# Designing a minibinder for a P2X purinoceptor 7-like protein

The target is P2X purinoceptor 7-like, from Aplocheiloidei.

Target sequence: MPEAAAAETMEDRMAPVSEWCTCGHCSSLSPVENVCCRETPKVMNRCEQVGVYTCITDHPGFQLVALNPYVLQAVYGTYVQLFGEMPETMLNSRYRHLAYRNVVRWCWGYLGQHIRVVIPSCIVTRIRQEFPEDGLYRGFLPPLHF

Starting binder: SFRVQFFVRLAFFQLLLEKMRRDPNADREEVEQVERIIRLYERALAEGTAADPAVLEEERRLLEEFDRLLKENGSPYYPLWRNFSN

Predicted complex (target, then binder):
Amino acid sequence: MPEAAAAETMEDRMAPVSEWCTCGHCSSLSPVENVCCRETPKVMNRCEQVGVYTCITDHPGFQLVALNPYVLQAVYGTYVQLFGEMPETMLNSRYRHLAYRNVVRWCWGYLGQHIRVVIPSCIVTRIRQEFPEDGLYRGFLPPLHF
Amino acid sequence: SFRVQFFVRLAFFQLLLEKMRRDPNADREEVEQVERIIRLYERALAEGTAADPAVLEEERRLLEEFDRLLKENGSPYYPLWRNFSN
Repeated sequence: MPEAAAAETMEDRMAPVSEWCTCGHCSSLSPVENVCCRETPKVMNRCEQVGVYTCITDHPGFQLVALNPYVLQAVYGTYVQLFGEMPETMLNSRYRHLAYRNVVRWCWGYLGQHIRVVIPSCIVTRIRQEFPEDGLYRGFLPPLHF
Repeated sequence: SFRVQFFVRLAFFQLLLEKMRRDPNADREEVEQVERIIRLYERALAEGTAADPAVLEEERRLLEEFDRLLKENGSPYYPLWRNFSN
């Protein structure tokens, strides 16, 4: 695994998405993040359990884990109870963080402190589509209160 | 659905374990019980057995034991558990 992350990714991960993506839903993000769910065993285990053979983002569990705002709200309520509010000030940024954490727990389980995994680009792309960046940021001022 | 409920409950216990592991005074038996509960939910979700009566009975047993343990210990985690479980 360390060898694959270090040696192969430079050239293969600079290639057009169609050359490394086999699930049909990836986007180019960065060489380290240009990973398909189809090449990620922990993610593929979830697909195989329900007979989904294309992309993890078509898995009905993915809809629940990453995209369901009521699940994300419930998890956020628990997080706040235990740790206080997250530093993210924008709602979609908070939902994306929660979704990434939920997917990691769903596929890899509890990893312990300081262990990180690369989340496949199809997952990141789909979560960004659901909870887009509030890309417009202020040259706009609110009306004065009177 | 039982799958939604199990995932939300799993998230609670995983976050609780994260908090407990940062606490140098956390009771070892309480931590171990949380780990057992997490393993139940992880297995049930992986196998698709969240609605299985045997799994639900084991869940009930583990959660009742956790409640009793926290209460008996006067655990600082008991109010957090009460708030979530209500």

Every structure and binding effect described here is computed, and none has been measured.

## Around the target's Q81, L82 and F83

The binder's N83, in helix 4, rests against the target's Q81 and hydrogen-bonds to it. How is binding affected by N83F?

Prediction: Negatively. The variant has no reliable modelled position on the target. Phenylalanine cannot replace asparagine's side-chain hydrogen bond, which may explain the loss.

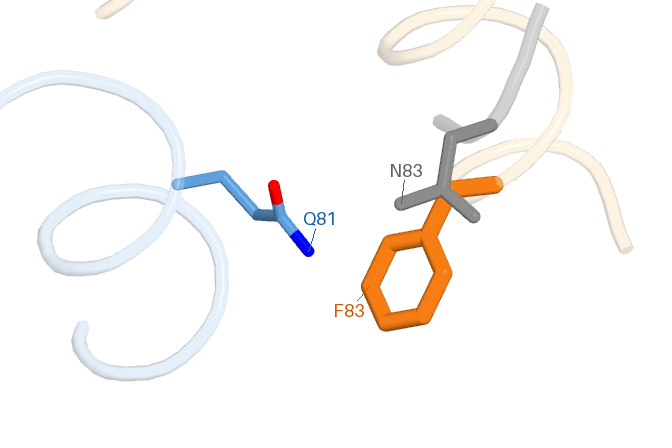
N83F beside the target's Q81, with the old side chain in gray, the new one in orange and target residues in blue. Each close-up shows one of several predicted models, with close polar atoms joined by dashes; the discussion ignores those that don't recur across predictions.

In binder helix 1, K19 touches the target's L82 and F83 and hydrogen-bonds to the L82 backbone. Does K19Q improve on the starting design?

Prediction: No, binding declines, and the binder's placement becomes uncertain. Glutamine is shorter than lysine and uncharged, so it may be a poorer partner for that backbone.

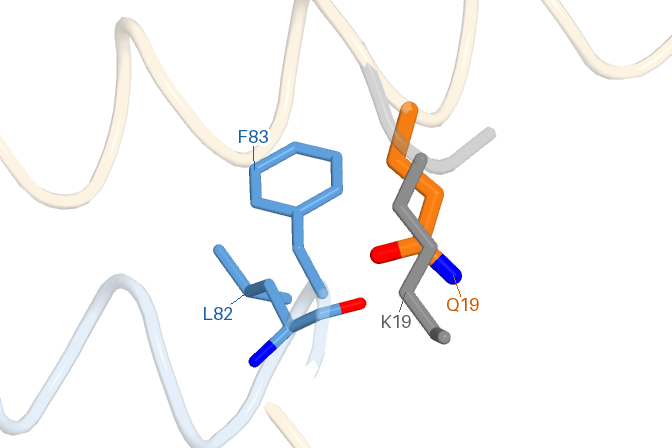
K19Q with the target's L82 and F83.

## Helix 1 and the target's V65 and R101

The binder's F7 lies against the target's V65, V71 and N102. How would binding shift with F7E?

Prediction: It would likely weaken sharply. No convincing bound arrangement emerges. Putting a charge beside valines, where an aromatic ring was, probably strips water from it with little in return.

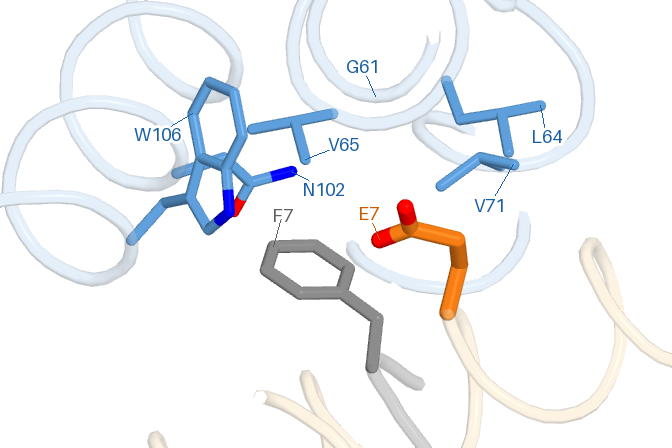
F7E among the target's L64, V65, V71, N102 and W106.

Farther along helix 1, E18 touches the target's F83 and forms a salt bridge with its R101. What does E18R do to binding?

Prediction: It does a lot of harm, leaving the complex poorly defined. The likely cause is charge reversal, which turns attraction to the target's arginine into repulsion.

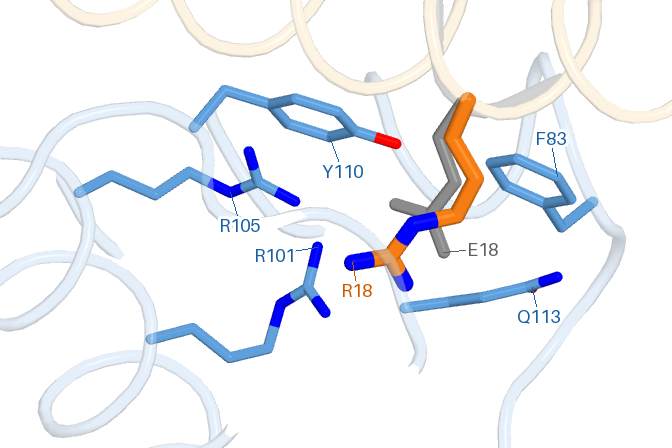
E18R near the target's F83, R101, R105 and Y110.

F7S replaces the binder's ring against the target's V65, V71 and N102 with a small polar group. Does this variant beat the starting design?

Prediction: No, binding falls steeply, and no dependable pose is found. Serine is neutral, which suggests that losing the large nonpolar surface is damaging even without an added charge.

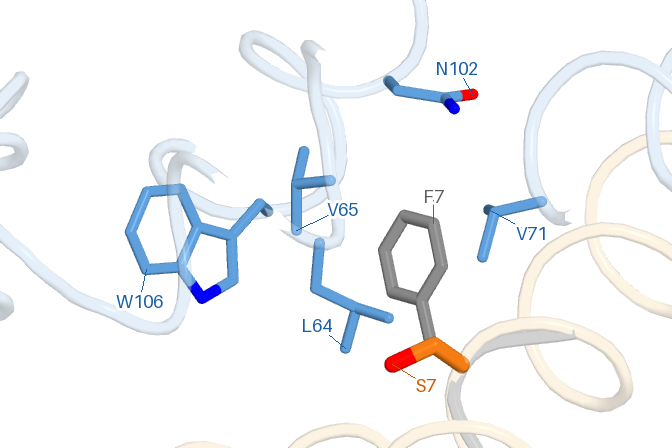
F7S laid onto the earlier design's pose, with the target's L64, V65, V71, N102 and W106.

## From the target's valines to its G109 loop

The binder's E42, in helix 2, only grazes the target's loop residues G109 and Y110. How would binding respond to E42M?

Prediction: It would probably strengthen. Methionine settles against the target's R46 and G109. A flexible, nonpolar chain may fit this edge better than a carboxylate that prefers water. E42M is carried forward in the best design so far.

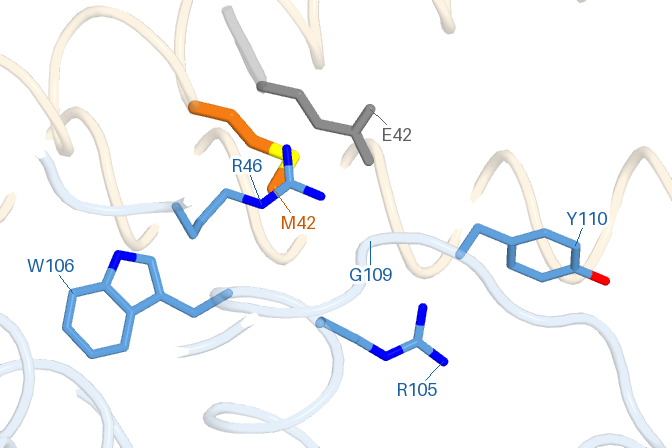
E42M with the target's R46, G109 and Y110.

In this design, the binder's F7 touches the target's L64, V65, V71 and N102. How is binding affected by F7W?

Prediction: Negatively. Tryptophan keeps the leucine and valine contacts but trades the target's N102 for W106, and the binder's E18 loses touch with the target's Y110. The larger ring may nudge helix 1 out of position.

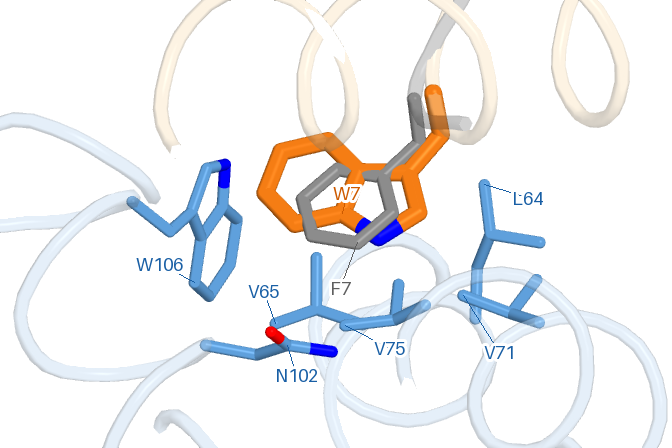
F7W among the target's L64, V65, V71, N102 and W106.

One helical turn along, the binder's A11 touches just the target's V75. Does A11L improve on the best design so far?

Prediction: Yes, binding improves greatly. Leucine reaches the target's V65 and N102 as well as V75, probably filling space that alanine leaves empty. Its neighbors adjust too: the binder's F7 exchanges the target's V71 and N102 for G61 and W106, binder L10 also meets W106, and binder L15 leaves the target's F83. A11L is kept alongside E42M.

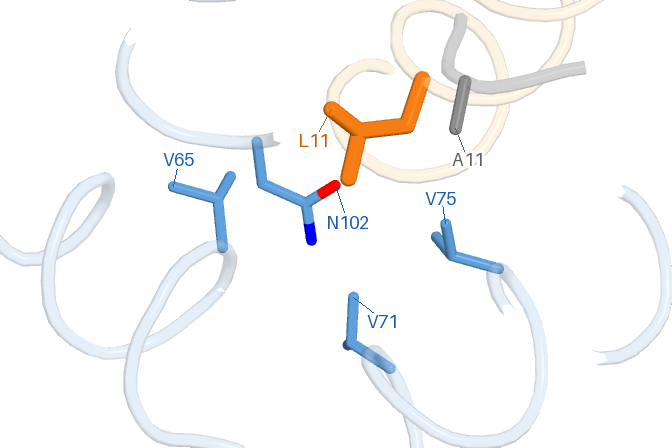
A11L with the target's V65, V71, V75 and N102.

## The middle of helix 1

The binder's Q14 touches the target's R105 and G109 and hydrogen-bonds to the R105 backbone. How would binding shift with Q14I?

Prediction: It would likely weaken a great deal. Isoleucine touches the same residues but cannot make the hydrogen bond. Binder L15 also loses the target's V75, and binder E18 loses the target's F83, so that bond may help seat the helix.

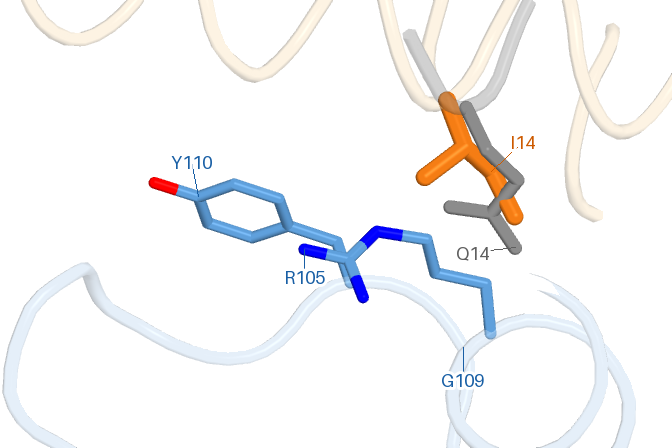
Q14I beside the target's R105, G109 and Y110.

The binder's E18 now forms salt bridges with the target's R101 and R105 and touches its F83 and Y110. What is the effect of E18A?

Prediction: Strongly negative, with no trustworthy bound structure. Alanine brings no repulsion, yet it does great damage just as arginine does. The salt bridges themselves therefore seem important.

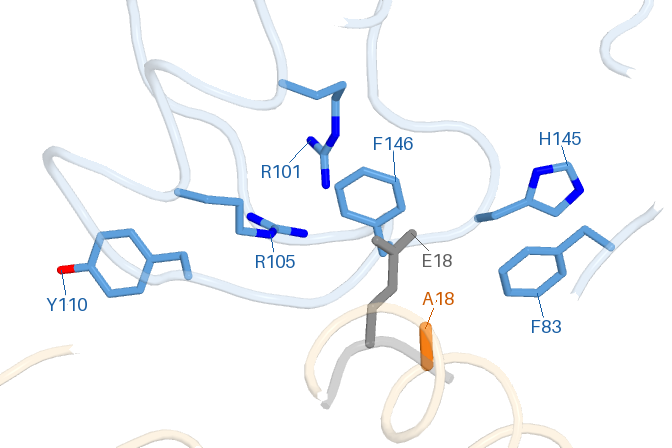
E18A with the target's F83, R101, R105 and Y110.

The binder's L15 nestles against the target's V75, T78 and Y79. Is L15V an improvement on the best design so far?

Prediction: No, binding drops sharply, and the binder's position is unresolved. Valine is still nonpolar, but it is shorter and less comfortable in a helix, so it probably fills this space poorly.

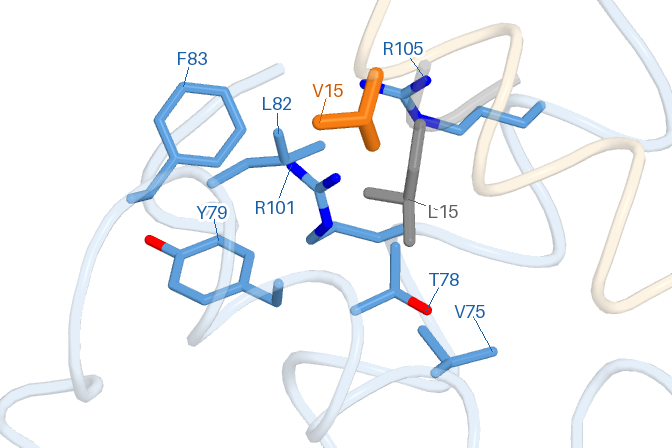
L15V near the target's V75, T78 and Y79.

## The edge at the target's L82

The binder's K19 still touches the target's L82 and F83 and bonds to the L82 backbone. How would K19Q shift binding with E42M + A11L in place?

Prediction: It would likely weaken severely. Glutamine stays against both residues but loses the hydrogen bond. Elsewhere, the binder's L10, L11 and Q14 part from the target's W106, V65 and G109, respectively. Both K19Q variants fit the idea that lysine anchors this end of the helix.

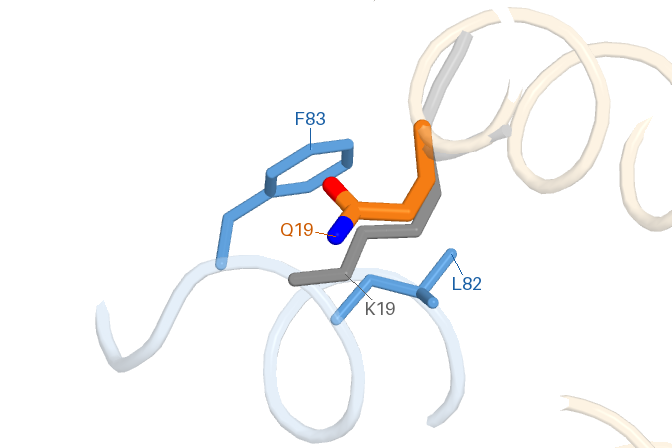
K19Q against the target's L82 and F83.

In binder helix 4, L80 leans on the target's Q81 and L82. How is binding affected by L80F?

Prediction: It isn't, really. Phenylalanine meets the same residues, and its extra bulk appears to add nothing. The best design so far keeps leucine.

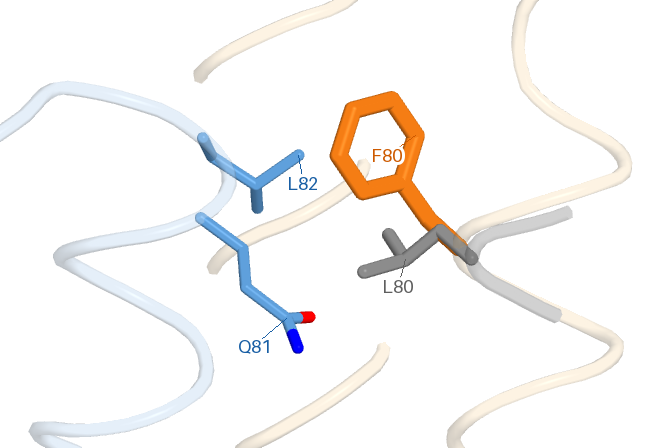
L80F with the target's Q81 and L82.

## The early turns of helix 1

The binder's L11 sits against the target's V65, V75 and N102. Does L11P bind better than the best design so far?

Prediction: No, binding is much weaker. Proline retains only V75. The binder's V8, L15 and L45 gain contacts, while its F7, L10 and Q14 lose some. Proline lacks leucine's reach and interrupts helical hydrogen bonding, and either could be responsible.

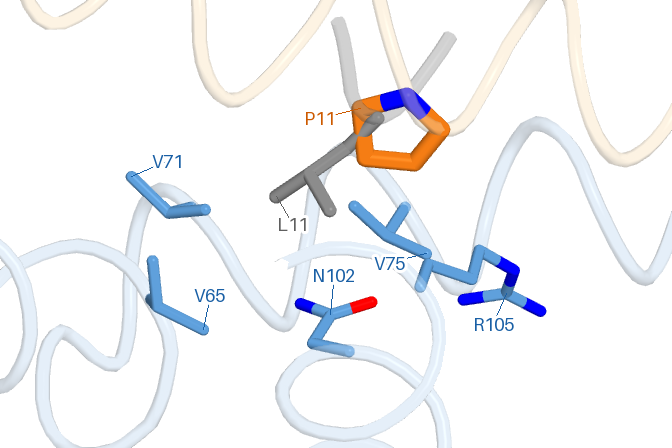
L11P among the target's V65, V71, V75 and N102.

With L11 beside it, the binder's F7 touches the target's G61, L64, V65 and W106. How would binding respond to F7E in this setting?

Prediction: It would probably weaken greatly. Again the binder finds no clear placement. Better packing at position 11 apparently cannot make up for a charge in this nonpolar patch.

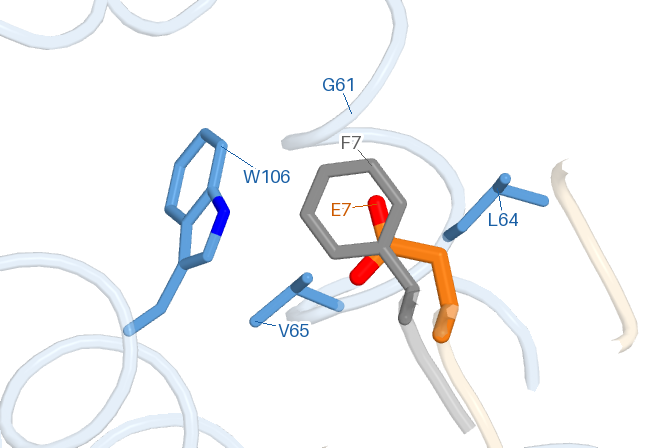
F7E with the target's G61, L64, V65 and W106.

L11T puts a small polar side chain where the binder's leucine meets the target's V65, V75 and N102. How does that affect binding?

Prediction: Very negatively. Threonine reaches only V75. The binder's F7 returns to the target's V71 and N102, giving up G61, L64 and W106, while binder R3 picks up L64. Alanine, proline and threonine all fall short here, which points to leucine's nonpolar reach as the useful feature.

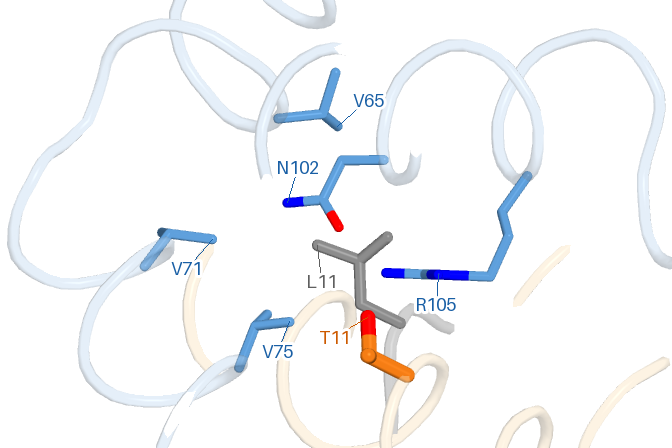
L11T near the target's V65, V71, V75 and N102.

Near the start of helix 1, the binder's R3 rests on the target's P60. Does R3E improve on the best design so far?

Prediction: No, binding declines steeply. Glutamate makes no lasting contact with the target. Arginine's length or charge may matter, but the lost contact alone hardly explains so large an effect.

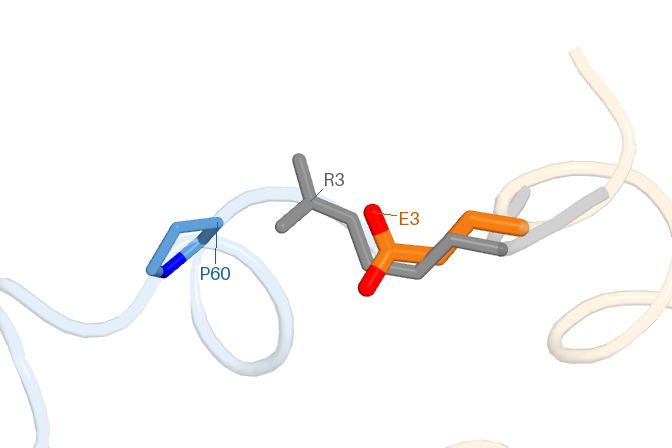
R3E beside the target's P60.

## The patches at the target's L82 and W106

The binder's L80 touches the target's Q81 and L82. How would binding shift with L80T?

Prediction: It would probably strengthen. Threonine keeps L82 and lets go of Q81, while the binder's L16 now reaches the target's L82 too. A side chain smaller than leucine or phenylalanine may let helix 1 settle closer. L80T joins the best design so far.

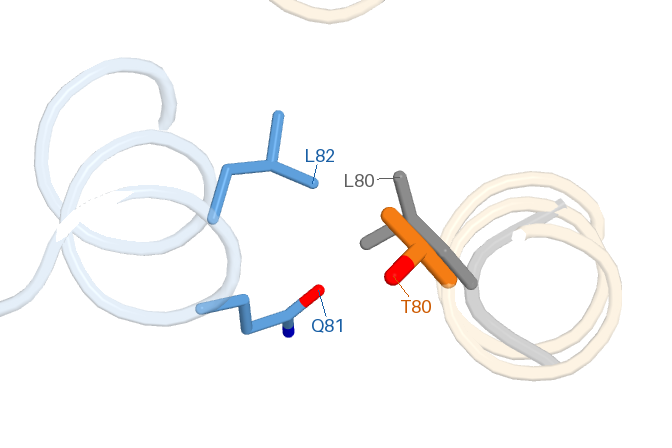
L80T with the target's Q81 and L82.

The binder's F7 remains against the target's G61, L64, V65 and W106. What does F7E do to binding with T80 present?

Prediction: It hurts badly. Glutamate touches the target's L64 and W106 and even hydrogen-bonds to W106, but loses G61 and V65. Binder L15 swaps the target's V75 for F83, and binder Y77 meets the target's L82. The new bond seems a poor substitute for the ring's packing.

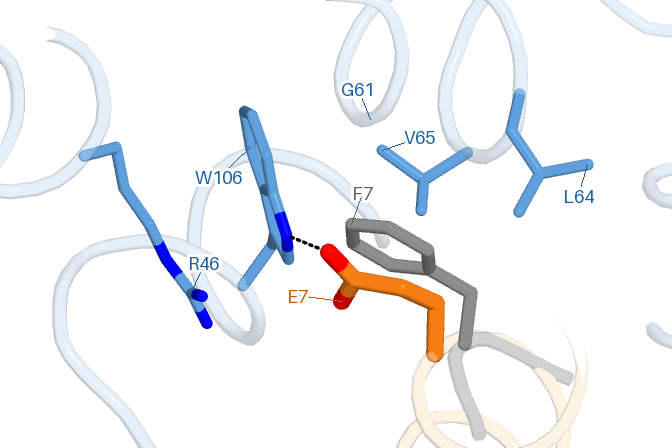
F7E among the target's R46, G61, L64, V65 and W106.

## The whole interface

The best design overall is E42M + A11L + L80T. It is predicted to bind far better than the starting design, and its interface is modelled with confidence.

Final binder: SFRVQFFVRLLFFQLLLEKMRRDPNADREEVEQVERIIRLYMRALAEGTAADPAVLEEERRLLEEFDRLLKENGSPYYPTWRNFSN

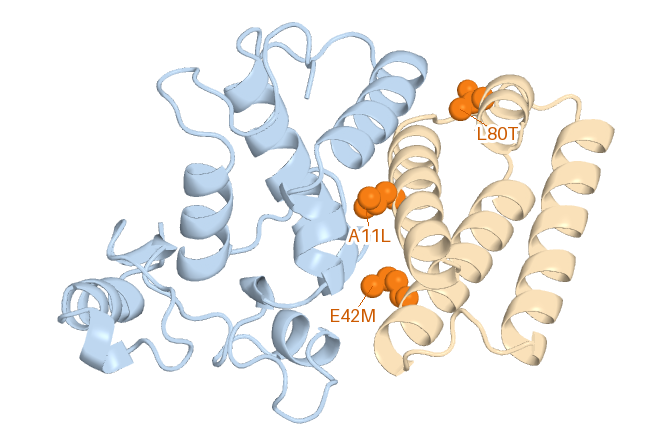
The final complex, with the target in pale blue, the binder in pale orange and the side chains changed by E42M + A11L + L80T as orange spheres.

The predictions favor a binder whose helix 1 carries the interface on a nonpolar ridge. That means phenylalanine at position 7 against the target's L64, V65 and W106, leucine at 11 reaching its V65, V75 and N102, and leucine at 15 against its V75, T78 and Y79. Size appears to matter: smaller or polar replacements fare badly, and tryptophan at 7 is also worse.

Beside the ridge, they favor specific polar partners. The binder's Q14 and K19 hydrogen-bond to the target's backbone at R105 and L82, and binder E18 pairs with the target's R101 and R105. At the binder's edges, they prefer arginine at 3, methionine at 42 and a small threonine at 80, with asparagine ahead of phenylalanine at 83.

For predicted binding, the things to avoid are glutamate at binder positions 3 or 7, a short side chain or proline at 11, a shorter one at 15, loss of the negative charge at 18, and changes at 14 or 19 that keep the packing but give up the hydrogen bond.